Researcher: The target is a pyridoxamine 5'-phosphate oxidase family protein from Nocardioides.

Target sequence: MAARERALVELATDACWGLLQGSRVGLLAWTAPDGPTVRPVNLAVAGRTITFRTAAGSAMTQQVDDSLVALQVGATDGVERTGWSVLVRGTASVSFSSEEASPAEPWLRGARPVTVTVHAREVTGRVLVDDEGQIPHG

Starting minibinder: MTKEELKALARRIQKERKEKQVRDFREDAAENGEPEGFTPEDVELGVRMLEAFFDSALEAALARVERMQ

In silico complex, binder last:
Amino acid sequence: MAARERALVELATDACWGLLQGSRVGLLAWTAPDGPTVRPVNLAVAGRTITFRTAAGSAMTQQVDDSLVALQVGATDGVERTGWSVLVRGTASVSFSSEEASPAEPWLRGARPVTVTVHAREVTGRVLVDDEGQIPHG
Amino acid sequence: MTKEELKALARRIQKERKEKQVRDFREDAAENGEPEGFTPEDVELGVRMLEAFFDSALEAALARVERMQ
Repeated sequence: MAARERALVELATDACWGLLQGSRVGLLAWTAPDGPTVRPVNLAVAGRTITFRTAAGSAMTQQVDDSLVALQVGATDGVERTGWSVLVRGTASVSFSSEEASPAEPWLRGARPVTVTVHAREVTGRVLVDDEGQIPHG
Repeated sequence: MTKEELKALARRIQKERKEKQVRDFREDAAENGEPEGFTPEDVELGVRMLEAFFDSALEAALARVERMQ
């Protein structure tokens, strides 16, 4: 077996945003009353604006509004033993659609979707490269 | 407690956490449609990301135990 040395190389900020814009799923992390919590979320990234939707009555909705969060996105290749990750640190805010105004059925309110925006304060990323500095392909 | 006993404990704890989080995520997706817009492909990608997160946390915990006195 040939031993290959691998290095983690810091990604430039524009590269981080490019990878975020190409990603559909990320892990959102926040502090819940019972400790740190992570959940996958379905991302929409337009420019430097990160959003996802979740249920209004979910624990996430109650816990992330106006709070510090982290969002991590990454991909790995087990065959080549390579990968990249991007970490966003910032705050989240929850907004409700105007179409949700005046719901007539209170038991349905918790199921309606809300939009969460992640306001990035810091974006960092790293890529694992081989001895030749090559980034893996899928 | 020996290093090997601590490593076995760390593996057990992280396995239980990983399994619970994956199970809870799959149940929310299947039963509640949460979050909105997850396709089955997105669910499986989310599971892989969760598993990688916990596997990475385990690696860090094991390395810390190995460095103990």

Modeller: Every structure here is computed, and every binding outcome is a prediction drawn from the modelled interface, not a measurement.

Researcher: What happens with E34L in the binder's first helix and G46S in its second?

Modeller: Predicted affinity is lower. E34 rests against target T54 and hydrogen-bonds to it and to the A55 backbone, whereas leucine finds no lasting partner. S46 sits more firmly against target P40 than glycine does. The lost polar contacts may matter, but either substitution could be responsible. The starting design remains the reference.

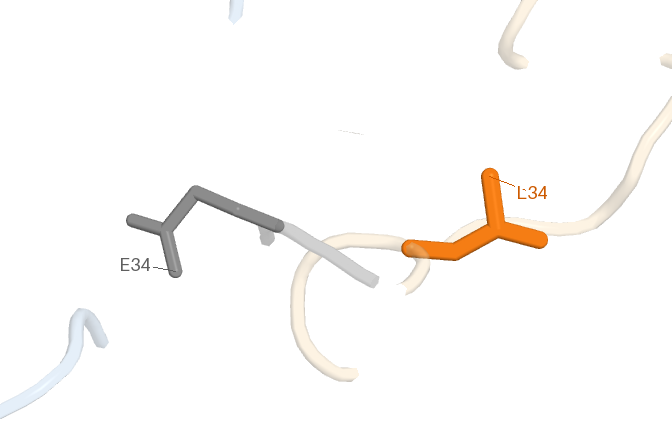
Binder E34L, with the old side chain in gray overlaid on the new pose in orange; target residues, otherwise blue, are too distant to appear. Each close-up shows one of several predicted models, with close polar atoms joined by dashes; a bond that most other predictions lack is treated as absent in the text.

Researcher: And E34S with L50A, in the second helix?

Modeller: That pair is expected to hurt. S34 only grazes target N42. L50 lies against target L27, V38 and P40, while the shorter alanine reaches just P40. The pose also shifts, and binder F38 loses target V41.

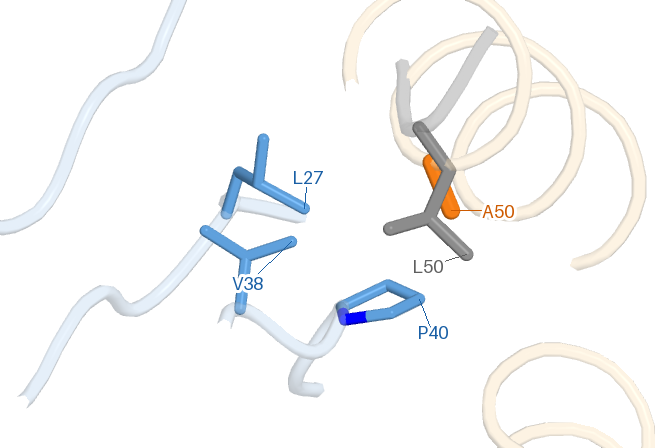
Binder L50A beside target L27, V38 and P40.

Researcher: What about E34L with E41T, in the second helix?

Modeller: This variant is predicted to impair binding, and it cannot be placed reliably on the target. E41 has no stable contact to lose, which casts suspicion on E34L without isolating it.

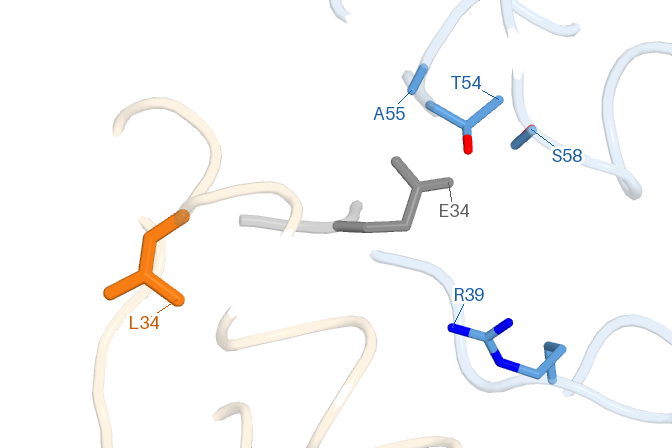
Binder E34L overlaid on the reference pose, near target R39, T54 and A55.

Researcher: Suppose F38A, in the loop between the helices, comes with G46T.

Modeller: They are predicted to destabilize the complex greatly, leaving no dependable pose. In the reference, F38 covers target P40, V41 and N42. Alanine probably gives up much of that packing, and threonine may crowd the spot where G46 skims target V25 and P40.

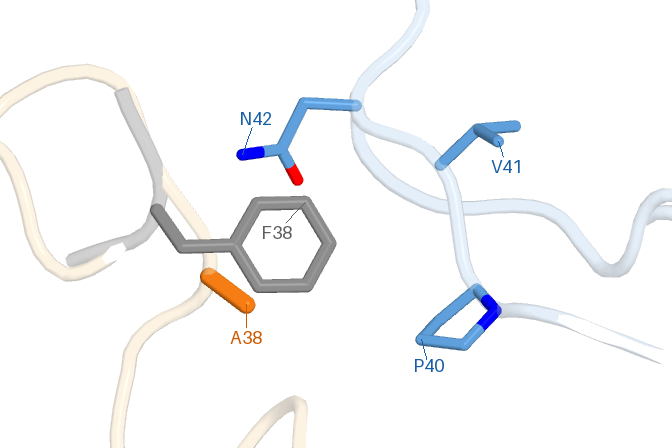
Binder F38A with target P40, V41 and N42.

Researcher: How do G37S in the loop and F53W in the second helix fare?

Modeller: They are predicted to be harmless, with no gain, so neither is kept. Serine brushes target N42 as glycine does. Tryptophan retains phenylalanine's contacts with target L27 and V38, suggesting that this hydrophobic patch has room for a larger ring.

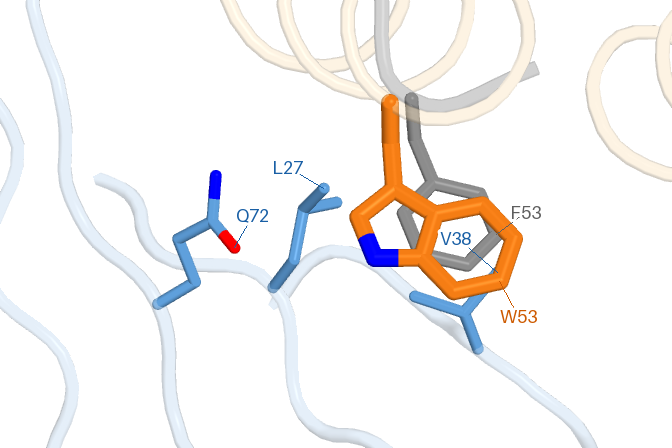
Binder F53W with target L27, V38 and Q72.

Researcher: And F53Y alongside L50A?

Modeller: Predicted affinity is lower, and the binder's placement becomes uncertain. Both original residues touch target L27 and V38. Shrinking one and adding a hydroxyl to the other plausibly weakens that nonpolar fit, though their shares cannot be separated.

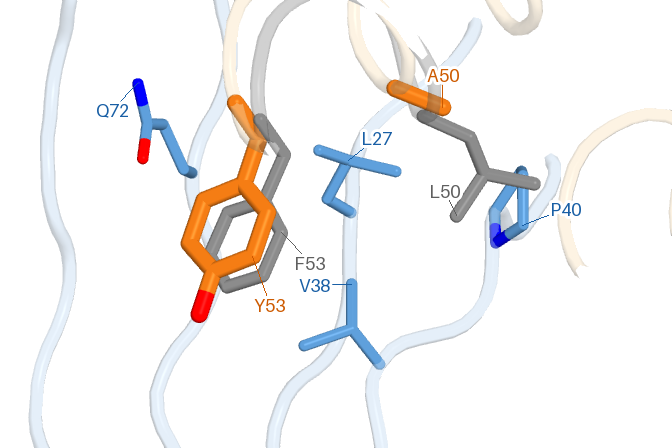
Binder F53Y and L50A near target L27, V38 and P40.

Researcher: What do two methionines do, E34M and F38M?

Modeller: Predicted binding is about unchanged, and the reference stays. M34 gives up target T54 and A55, while flexible M38 keeps target P40, V41 and N42 and adds V25. Either that packing compensates, or E34's hydrogen bonds matter less than the earlier pairs suggest.

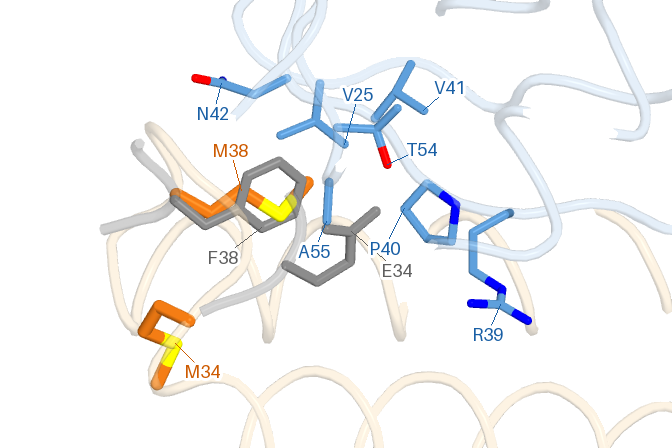
Binder F38M and E34M among target V25, P40, V41, N42, T54 and A55.

Researcher: What about E34K with D42Y, in the second helix?

Modeller: The combination is predicted to be very harmful, and no trustworthy pose emerges. D42 normally touches target V25 and forms a salt bridge with R24, which tyrosine cannot make. Lysine also reverses a charge facing an arginine-rich site, so poorer charge matching is a reasonable inference.

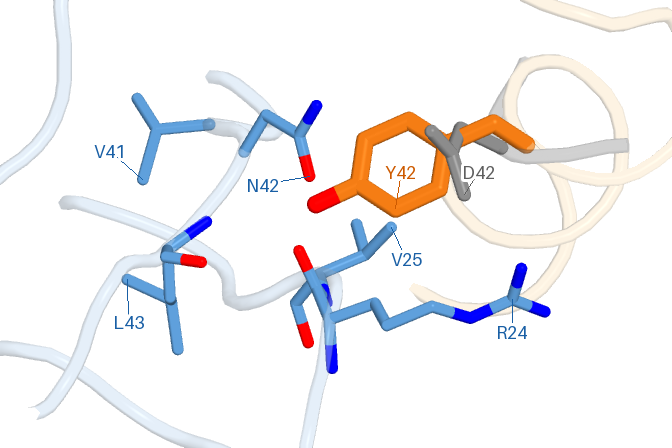
Binder D42Y overlaid on the reference pose, near target R24, V25 and N42.

Researcher: And F38L alone?

Modeller: It is expected to be neutral and is not carried forward. Leucine keeps target N42 but loses P40 and V41, while binder E36 gains a hydrogen bond between its backbone and that of target R53. An aromatic ring seems optional here.

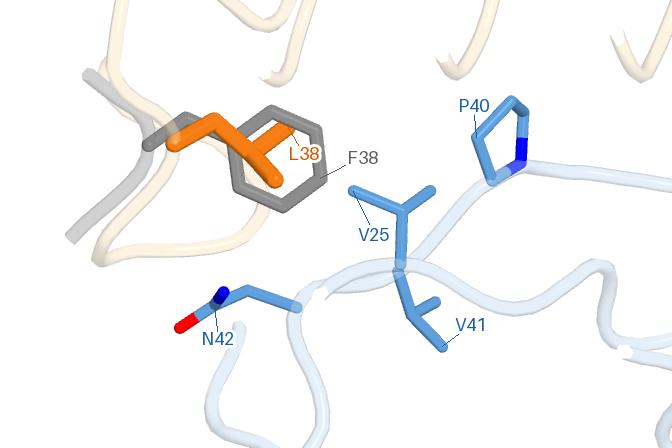
Binder F38L with target V25, P40, V41 and N42.

Researcher: What comes of F25W, in the first helix, with F53A?

Modeller: Predicted affinity is far lower, with no reliable arrangement to inspect. In the reference, F25 rests on target P40, and F53 on target L27 and V38. Tryptophan might be too bulky, alanine might leave a hydrophobic patch bare, or both.

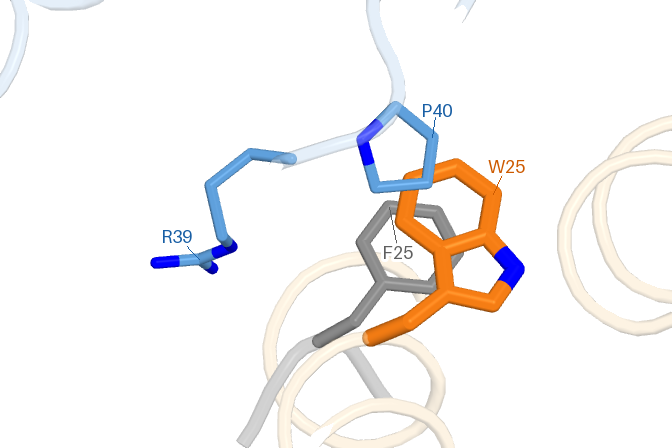
Binder F25W beside target R39 and P40.

Researcher: How about P35E, near the end of the first helix?

Modeller: It is predicted to stabilize the complex greatly, and this variant becomes the reference. Proline only skims target P40, V41 and R53, whereas E35 makes a backbone hydrogen bond with R53. Binder E36 trades its salt bridge to target R53 for packing on T54 and hydrogen bonds to T54 and the A55 backbone, while binder F38 loses target P40. Proline restricts the backbone and lacks an amide hydrogen, so removing it may matter more than adding a charge.

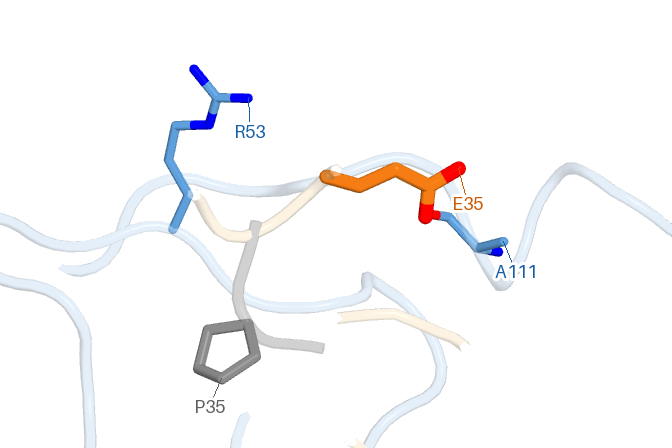
Binder P35E near target R53 and A111, with the old binder overlaid on the new pose.

Researcher: What does G37Q do on that background?

Modeller: Predicted affinity stays about level, so glycine remains. G37 lightly touches target R24 and N42; glutamine makes a backbone hydrogen bond with N42 and leans on target R53. Binder F38 regains target P40, but binder E36 stops packing against R53, so the changes may cancel.

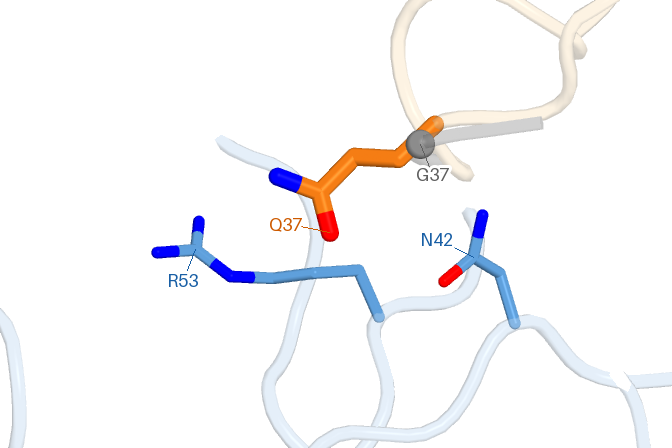
Binder G37Q with target N42 and R53.

Researcher: And Q21D with E35L, both in the first helix?

Modeller: They are predicted to improve binding, and both enter the reference. Leucine preserves the backbone hydrogen bond with target R53 and adds packing against A55, A111 and P113, a nonpolar group suited to its side chain. Binder position 21 merely swaps a faint contact with target V38 for one with R39. Leucine is the likelier contributor, though it is not isolated.

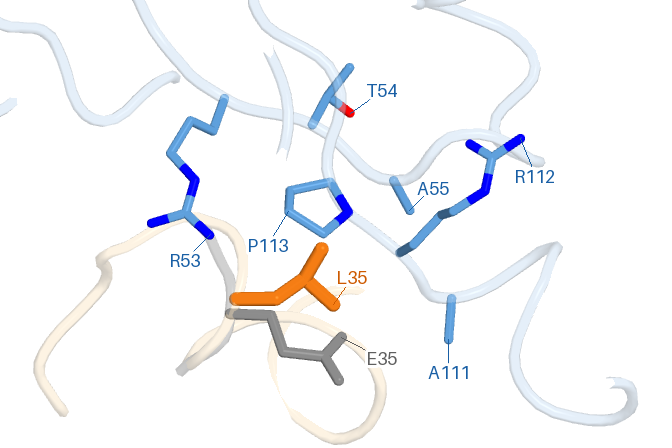
Binder E35L among target R53, A55, A111 and P113.

Researcher: What about L35H with T39S, in the loop?

Modeller: These are expected to hurt and are left out. Histidine retains the backbone bond with target R53 but loses A55, A111 and P113, while serine drops threonine's marginal contact with target R24. This fits a preference for hydrophobic packing at binder position 35.

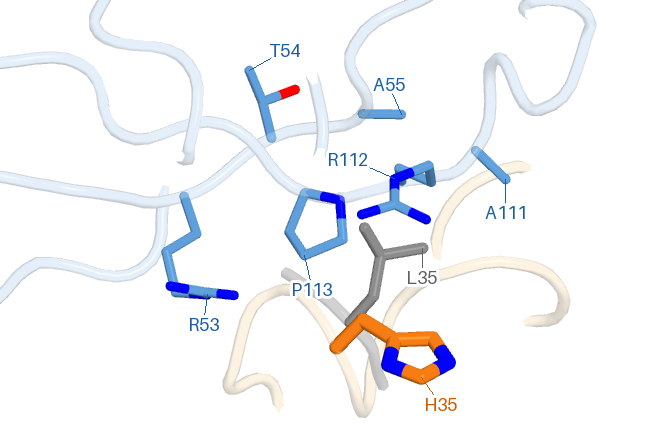
Binder L35H among target R53, A55, A111 and P113.

Researcher: How do D21F and D42E turn out?

Modeller: Predicted affinity is higher, making this the new reference. D21 hardly reaches target R39, whereas phenylalanine settles against V38, and binder F25 gains packing on target R39. E42 repeats aspartate's contacts with the target: packing on R24 and V25, a salt bridge to R24 and a hydrogen bond to N42. The added packing may explain the gain, but glutamate's longer reach could contribute.

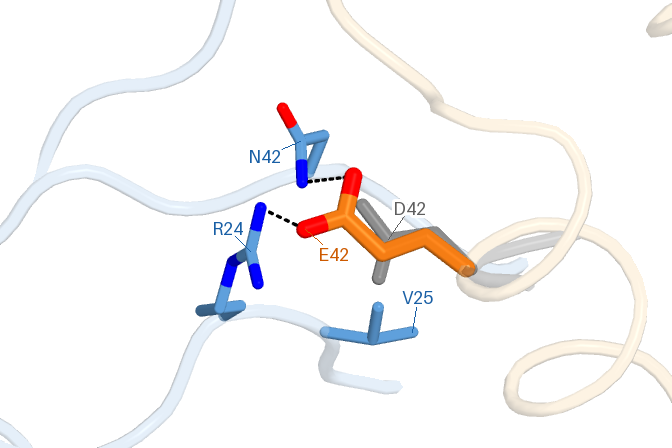
Binder D42E with target R24, V25 and N42.

Researcher: And L50K by itself?

Modeller: It is predicted to impair binding severely, with no credible pose, so leucine stays. L50 sits against target L27 and P40, a nonpolar surface that probably offers nothing to offset burying lysine's charge.

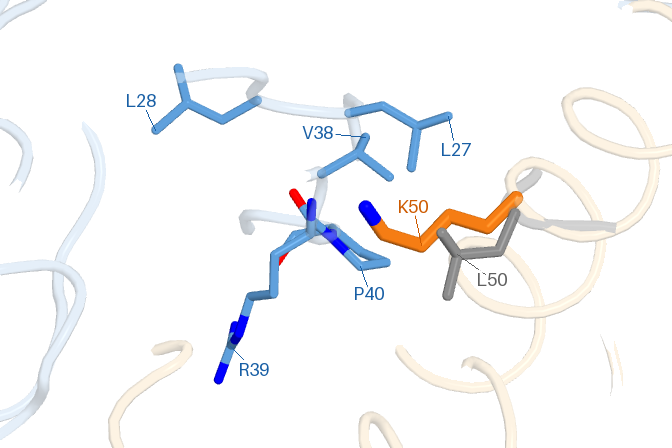
Binder L50K overlaid on the reference pose, near target L27, V38 and P40.

Researcher: What about F21Y and D28Y, in the first helix?

Modeller: Little change in binding is predicted, and the reference holds. Y21 still touches target V38. Y28 replaces the salt bridge to target R39 with packing on it and hydrogen bonds to R39 and T54. Binder F25 and F54 lose target R39 and V38 respectively, perhaps offsetting those additions.

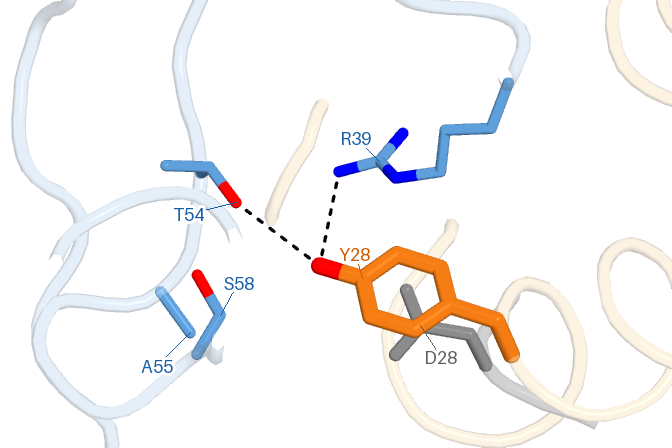
Binder D28Y near target R39, T54 and A55.

Researcher: Which design is best overall?

Modeller: The one carrying Q21F, P35L and D42E relative to the start: MTKEELKALARRIQKERKEKFVRDFREDAAENGELEGFTPEEVELGVRMLEAFFDSALEAALARVERMQ

Its predicted affinity is far higher than the starting design's, and its interface is modelled with confidence.

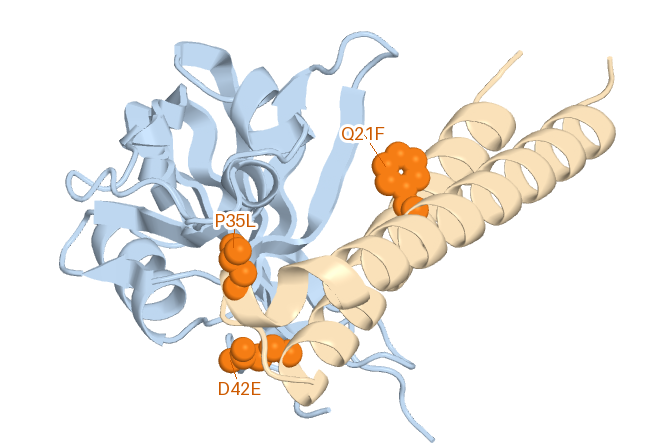
The final complex, with the target pale blue, the binder pale orange and side chains that differ from the start as orange spheres.

Researcher: So what does this target want from a binder?

Modeller: The predictions favor broad hydrophobic cover over target V25, L27, V38 and P40, supplied by binder F21, F25, F38, L45, M49, L50, F53 and F54. Binder position 38 tolerates leucine, and paired variants suggest that methionine there and tryptophan at 53 also fit. At 35, they favor a residue like leucine, which allows the backbone hydrogen bond with target R53 while packing against A55, A111 and P113.

Around that core, acidic binder residues meet target arginines in the final model: D28 and E36 pair with R39, E42 with R24, and E59 with R81, although that last pairing is never varied.

The clearest things to avoid in the binder are proline at 35 and lysine at 50. Paired variants also caution against alanine at 38, 50 or 53, enlarging G46, and replacing the acids at 34 and 42 together.